Antibody mutations against the sulfurtransferase TusA

Target sequence: MSVTPNQTLDARNMSCPMPVLKTKKAMKGMEIGHVLEIIATDPGSMKDMASFCRTTGQELISSEEKSDKTYRFLIKKNK

Starting antibody Fv, numbered sequentially along each chain: VH: QVQLQESGPGLVKPSETLSLTCTVSGGSISRGNKSWIRQPPGKGLEWIGYIFAGGGTQYNPSLRSRVTISVDTSKNQFSLKLSSVTAADTAVYYCARSLRGKDGLGGAFDIWGQGTMVTVSS VL: DIQMTQSPSSLSASVGDRVTITCQASQDDGGILNWYQQKPGKAPKLLIYDASNLHTGVPSRFSGSGSGTDFTFTISSLQPEDIATYYCQQISVEPVTFGLGTKVDIK

The two are predicted to dock like this:
Amino acid sequence: MSVTPNQTLDARNMSCPMPVLKTKKAMKGMEIGHVLEIIATDPGSMKDMASFCRTTGQELISSEEKSDKTYRFLIKKNK
Amino acid sequence: QVQLQESGPGLVKPSETLSLTCTVSGGSISRGNKSWIRQPPGKGLEWIGYIFAGGGTQYNPSLRSRVTISVDTSKNQFSLKLSSVTAADTAVYYCARSLRGKDGLGGAFDIWGQGTMVTVSS
Amino acid sequence: DIQMTQSPSSLSASVGDRVTITCQASQDDGGILNWYQQKPGKAPKLLIYDASNLHTGVPSRFSGSGSGTDFTFTISSLQPEDIATYYCQQISVEPVTFGLGTKVDIK
């Protein structure tokens, strides 16, 4: 059963720190329980999003590398 | 050690395009984000823009309509073009590289060039 | 656009004194705050990244703290070689913004 995101963030064609900063800003405006989808191209984003969720208490629902070398994250706002 | 060096004309006429090159030595240009920063004489620092490792750019909104930053990987160089210059564009221009930081929160400029003075004058 | 208010604009202190410099952002955009040292005729040098992390090779007398909109940079015991201008820098999803600088002198 797939999770439908409440909001999508385009973080392609940028690298550290922009994907995390954009994620942080987007989530600040979201309701608790909502899901943010992030699309990135920085391969470092896999580790960075996991760290962001760990340090902020958000839930990393999924983290995938796609065949076209994009990275897709689903993050649920818990706090 | 990675080193950065700015080069280009020190004098540019008003309305023309300022064109600078930063040469990377002791490391690959593919690593890190590349940036240009300027400092008018006796004043503070103003960020011009980034070019990210993947090739995307982000520019200071106040300059965005006049700025292009690009990379030439074959020459291990990145460049700044600033069009339609005026006396207000007179400054020392620095190139810099940013750190990948802890927990995806990097972006500090850990390596700077020595700077090159550009004067815009008739 | 986020404005950075850096205070004071200049200060004089004795060798061994504790020096404190502040930066205040006009709003909390979740940005990253860094500190740089610049000596006359030289490029800036990174001291502190992400508010409190000491850059490699930087002496431990330098430190930073703060979060949100209020950030502090401290030199615990001022040395003669610390004469310089110090800049804070915020990195956010908007432009990268520098404070106006604090000139530190020995009296």

All structures and binding effects here come from computation, not from experiment.

1. What does light G30->D do to the starting design? Result: It is predicted to boost binding. The glycine's backbone hydrogen bond to target K24 gives way to a salt bridge between the aspartate and target K28. A negative charge in CDR-L1 probably suits this lysine-rich helix. This design becomes the incumbent, the best so far and the base for further mutations.

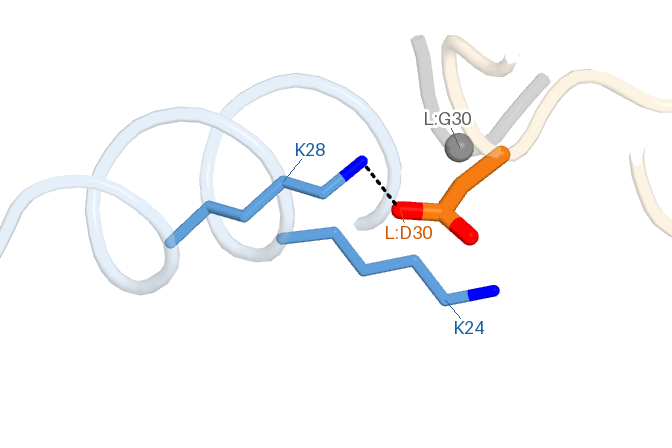
Light G30->D beside target K24 and K28, with the old side chain gray, the new one orange and target residues blue. Here and below, any dashes link polar atoms that lie close in one sampled model; the text counts only contacts that most of the models share.

2. How does the incumbent respond to heavy G56->N, light D30->Y and light V93->Y together? Result: The design is a far poorer predicted binder. Its placement on the target is too uncertain to read new contacts. Light D30's salt bridge to target K28 is necessarily gone, and tyrosine may fit badly where light V93 lay against target L21, K22 and K25, but no mutation can be singled out.

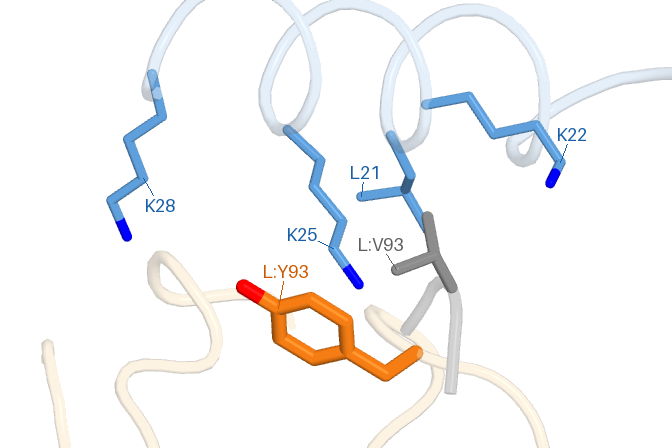
Light V93->Y overlaid on the earlier design's pose, with target L21, K22, K25 and K28.

3. What follows from pairing heavy G32->Y with light P95->T? Result: The pair is predicted to stabilize the complex. Neither position, in CDR-H1 and CDR-L3 respectively, holds a steady target contact before or after, and heavy R100 stops resting on target G44. The contacts do not explain the gain. Both mutations join the incumbent.

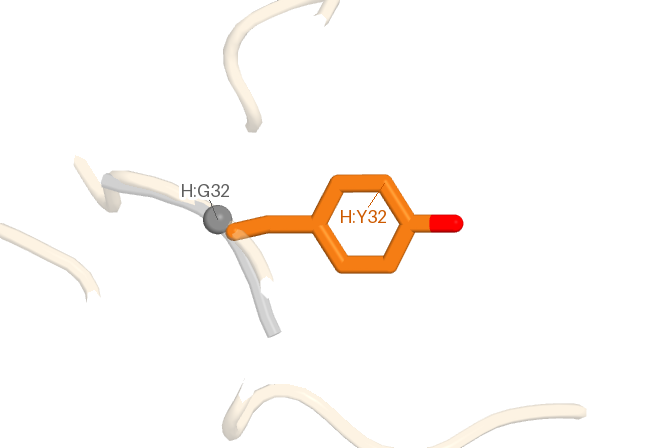
Heavy G32->Y, with no target residue near enough to draw.

4. What is the effect of light D29->W in CDR-L1? Result: Predicted binding is essentially unchanged. Neither the aspartate nor the tryptophan engages the target steadily, which may be why such different side chains perform alike. The incumbent keeps D29.

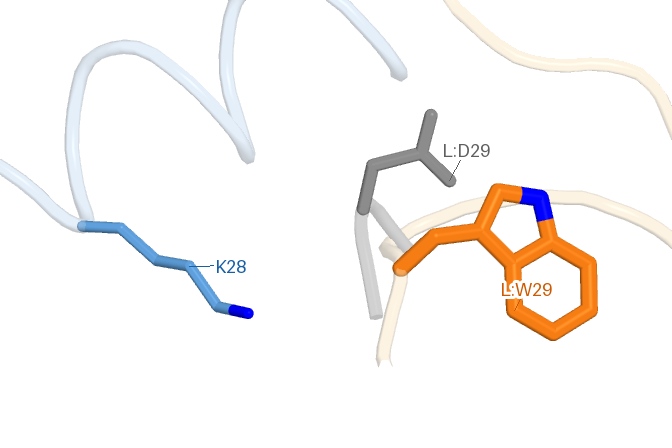
Light D29->W with target K28.

5. How do heavy G104->R, heavy L105->I and light V93->L fare together? Result: They are predicted to diminish binding sharply. In CDR-H3, G104's backbone hydrogen bond to target D48 disappears, the arginine finds no steady partner, and neighboring heavy D103 loses its hold on target S51. Heavy 105 still only grazes the target, while light L93 keeps the valine's contacts. The arginine is a plausible culprit, though it is not tested alone.

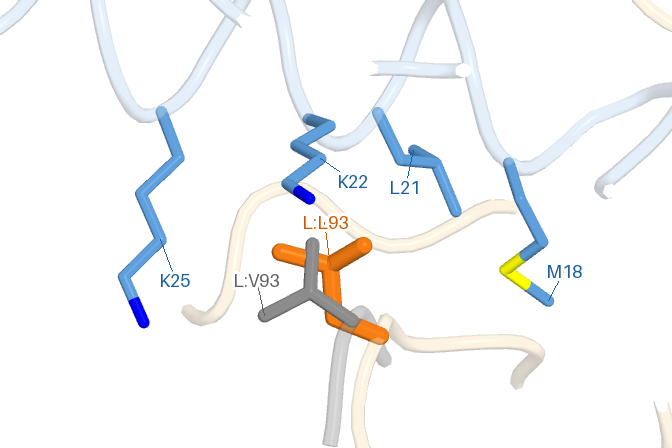
Light V93->L with target M18, L21, K22 and K25.

6. What happens with heavy F52->L in CDR-H2? Result: It is predicted to destabilize the complex greatly. The phenylalanine lies against target M14, S15 and M18, whereas leucine merely brushes N13, M14 and M18. Hydrophobicity alone seems insufficient here without the ring's reach and broad face.

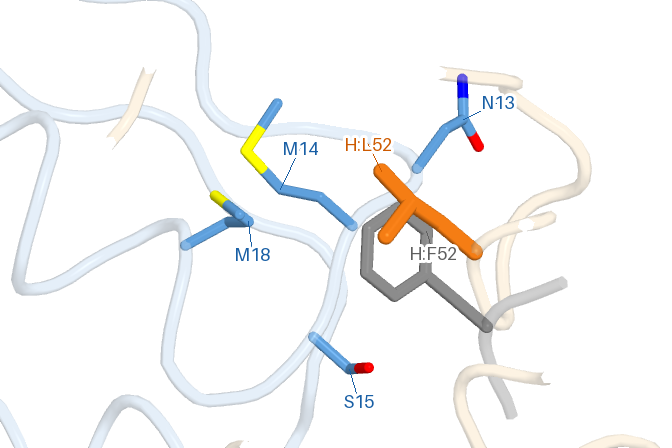
Heavy F52->L with target N13, M14, S15 and M18.

7. What about heavy A53->N, the next position along? Result: The design is about level with the incumbent in predicted binding. Both residues only skim target S15, and the added amide finds no hydrogen-bond partner on the target. A53 stays.

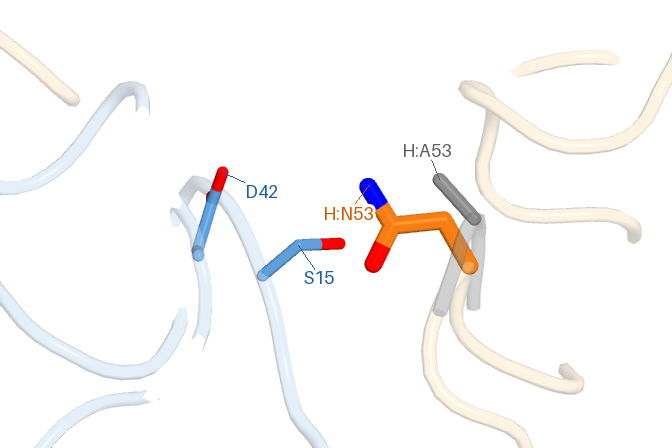
Heavy A53->N with target S15 and D42.

8. What comes of heavy K102->E, L105->Y and D110->A, all in CDR-H3? Result: The design is a better predicted binder. K102 had no steady contact, but glutamate forms a salt bridge with target K47. L105 grazed the target, but tyrosine settles against its helical residues V20, F52 and T55. Position 110 stays out of contact. The antibody shifts, so that heavy F52 trades target M14 for P17 and the heavy A53 backbone bonds to target S15, while the hydrogen bonds from heavy N33 to target S15 and heavy D103 to target S51 lapse. Matched charge and fuller packing are likely contributors, though their shares are unknown. All three mutations enter the incumbent.

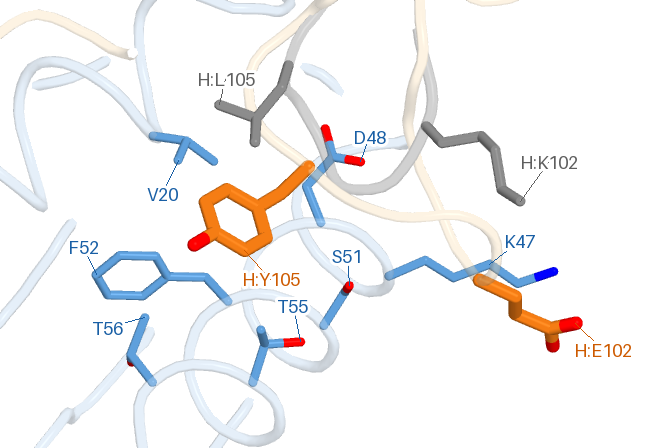
Heavy L105->Y and K102->E with target V20, K47, D48, S51, F52, T55 and T56.

9. How does heavy A53->G compare with the incumbent? Result: Predicted binding hardly moves. The backbone hydrogen bond to target S15 fades to a light touch, while heavy R31 picks up contact with target P43. Together with design 7, this suggests some freedom in the side chain here. A53 is retained.

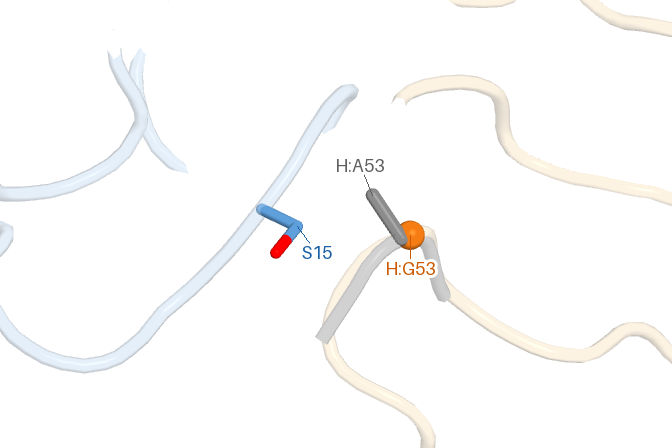
Heavy A53->G with target S15.

10. What do heavy R100->N and light S92->W do together? Result: They are predicted to destabilize the complex severely. The arginine forms salt bridges with target D42 and D48 and lies along C16 and G44. The short, neutral asparagine keeps none of this. The pose shifts, and heavy E102 loses target K47. Light 92 only brushes target M18 and L21 with either side chain, so the missing arginine is the likelier cause.

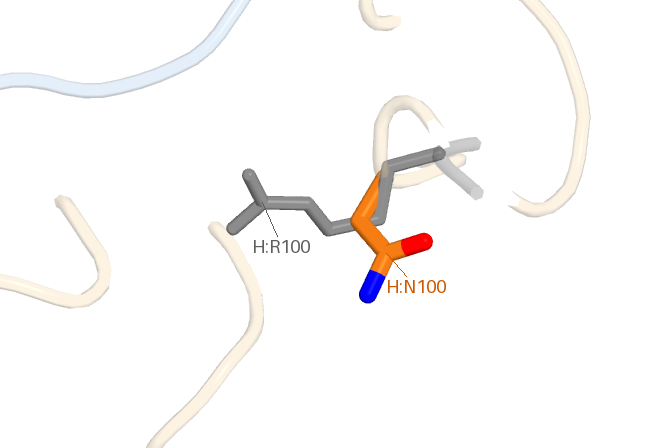
Heavy R100->N, with the old binder overlaid on the new pose and no target residue near enough to draw.

11. What is the outcome of heavy N33->L, F52->V and G106->L? Result: Predicted binding is greatly diminished. N33's hydrogen bond to the backbone of target C16 becomes a nonpolar contact with P17. Valine at 52 meets target S15 instead of P17 and M18. L106 adds packing on target C16, V20 and D48, but heavy Y105 loses target T55. The added contacts apparently cannot offset the lost ring and hydrogen bond, although the mutations cannot be judged separately.

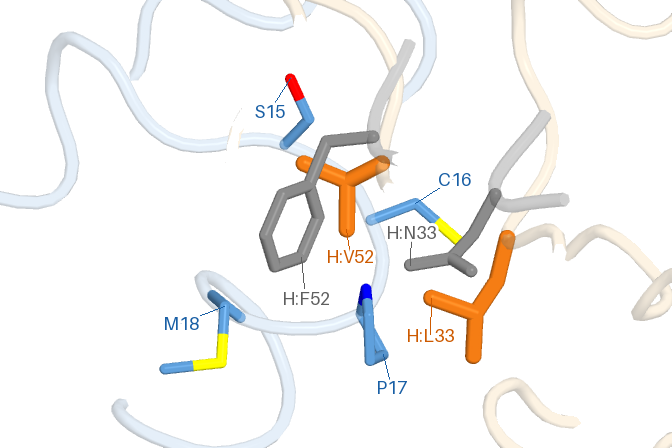
Heavy F52->V and N33->L with target S15, C16, P17 and M18.

12. How does the combination of heavy R100->Y, heavy G101->R and light D30->Y perform? Result: It is a much poorer predicted binder. Y100 makes no steady contact, but R101 takes over the salt bridges to target D42 and D48, in place of the glycine's backbone bond to D48. The pose shifts, breaking the pairing of heavy E102 with target K47. Light Y30 lies against target K24, K25 and K28 without the aspartate's salt bridge. An arginine reaching the acidic pair thus seems insufficient when these other contacts are lost.

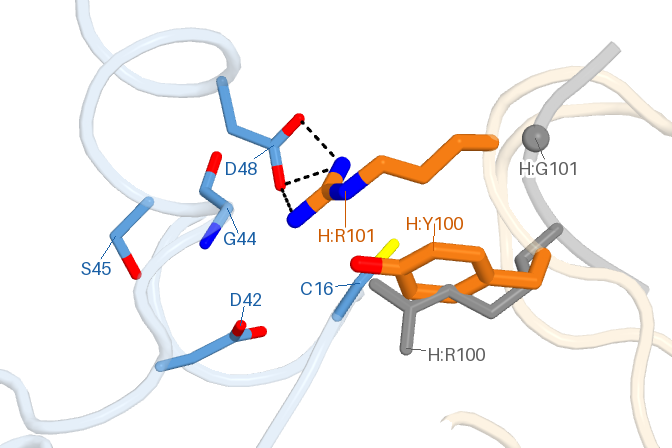
Heavy G101->R and R100->Y with target C16, D42, G44, S45 and D48, the old binder overlaid on the new pose.

13. What does light G31->E in CDR-L1 do? Result: It is predicted to diminish binding markedly. The glycine backbone hydrogen-bonds to target K24, whereas glutamate barely reaches L21 and K24. Farther off, heavy F52 loses target P17 and heavy A53 loses its bond to target S15. Despite the nearby lysines, this position may need glycine's small size or backbone freedom more than a charge.

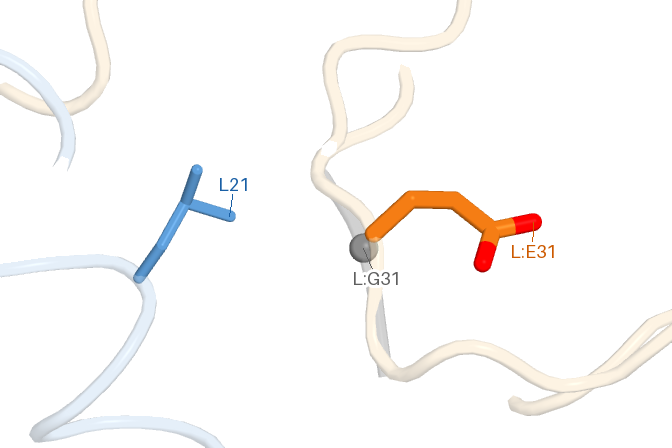
Light G31->E with target L21.

14. How does heavy F52->H fare? Result: The design is a poorer predicted binder. Histidine touches and hydrogen-bonds to target S15 but gives up the packing on P17 and M18, and heavy A53's bond to S15 goes too. A smaller, polar ring probably covers the nonpolar proline and methionine less well than phenylalanine does.

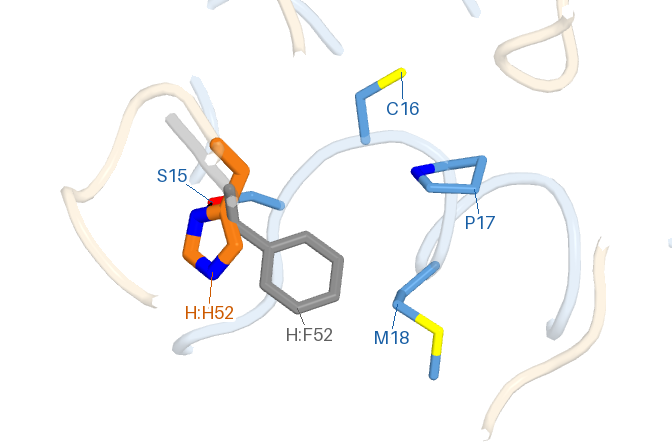
Heavy F52->H with target S15, C16, P17 and M18.

15. What follows from heavy G54->Q in CDR-H2? Result: The mutation is predicted to destabilize the complex substantially. Glycine only skims target S15, while glutamine contacts N13, M14, S15, T41 and D42, with hydrogen bonds to S15 and T41. However, the antibody shifts, pulling heavy F52 off target P17 and heavy R100 off target C16 and G44. The new contacts seem to displace more valuable ones.

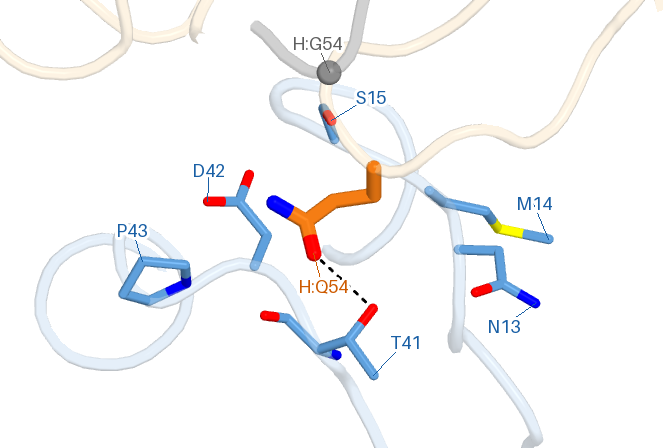
Heavy G54->Q with target N13, M14, S15, T41, D42 and P43.

16. What about heavy G104->Q in CDR-H3? Result: Predicted binding is much diminished. Glycine sits lightly by target D48 and S51, and glutamine only brushes C16. Heavy F52 loses target P17, and heavy R100 loses target C16 and G44. Along with the arginine in design 5, this suggests that a long side chain here disturbs the loop's fit.

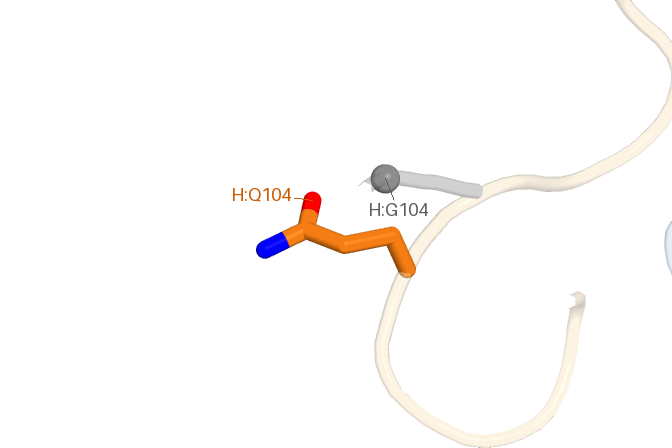
Heavy G104->Q, with the old binder overlaid on the new pose and no target residue near enough to draw.

17. What is the joint effect of heavy F52->L and light G31->D? Result: The design is a far poorer predicted binder. Leucine leaves target P17 and M18 and only grazes S15 and C16. Light D31 gains a salt bridge to target K25 but forfeits the backbone bond to K24. Since the leucine alone is unfavorable in design 6, the aspartate's own effect is unclear.

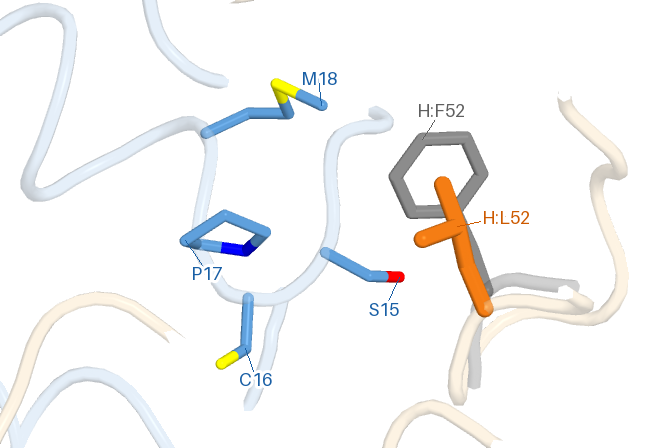
Heavy F52->L with target S15, C16, P17 and M18.

18. What do heavy R100->M and G106->F do together? Result: They are predicted to destabilize the complex greatly. Methionine is long but uncharged, and keeps neither the arginine's packing nor its salt bridges to target D42 and D48. F106 presses on target V20, which glycine only grazed, but the pose shifts and heavy Y105 loses that same residue. Lost charge and crowding may both contribute.

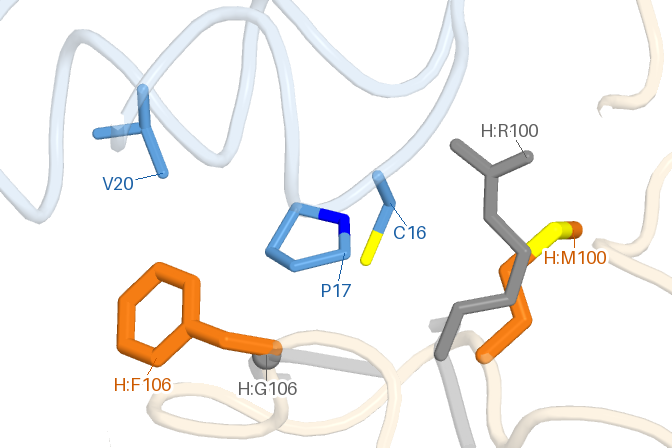
Heavy R100->M and G106->F with target C16, P17 and V20, the old binder overlaid on the new pose.

The best overall is design 8, a far better predicted binder than the start, with a confidently modelled interface. It carries light G30->D and P95->T, and heavy G32->Y, K102->E, L105->Y and D110->A.

Final sequence: VH: QVQLQESGPGLVKPSETLSLTCTVSGGSISRYNKSWIRQPPGKGLEWIGYIFAGGGTQYNPSLRSRVTISVDTSKNQFSLKLSSVTAADTAVYYCARSLRGEDGYGGAFAIWGQGTMVTVSS VL: DIQMTQSPSSLSASVGDRVTITCQASQDDDGILNWYQQKPGKAPKLLIYDASNLHTGVPSRFSGSGSGTDFTFTISSLQPEDIATYYCQQISVETVTFGLGTKVDIK

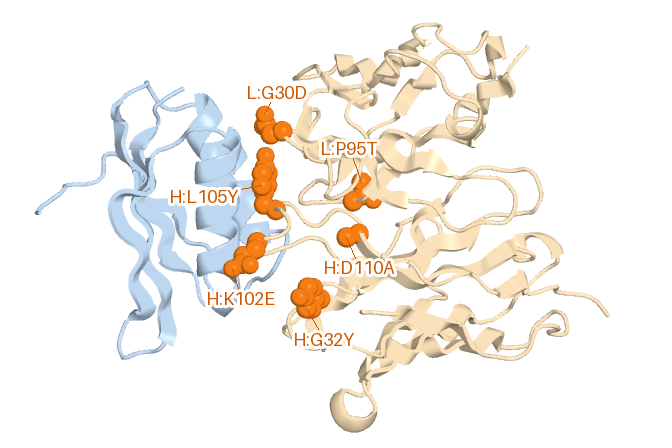
The whole final complex, with the target pale blue, the binder pale orange and side chains that differ from the start as orange spheres.

Against TusA, the predictions favor charges matched to each patch: arginine at heavy 100 for target D42 and D48, glutamate at heavy 102 for target K47, and aspartates at light 28, 30 and 50 for target K28 and K24. Of these, only light D30 is tested by a single mutation.

Between the charges, they favor phenylalanine at heavy 52 over target P17 and M18, and the best design places tyrosine at heavy 105 against target V20, F52 and T55. Aliphatic light I32 and V93 cover target L21, while heavy N33 and the heavy A53 backbone hydrogen-bond to the target's S15–C16 loop.

The predictions argue against smaller or polar replacements for heavy F52, against combinations that remove heavy R100, and against long side chains in place of the glycines at light 31, heavy 54 and heavy 104. Extra contacts are best avoided when they pull heavy F52 and R100 away from their partners on the target.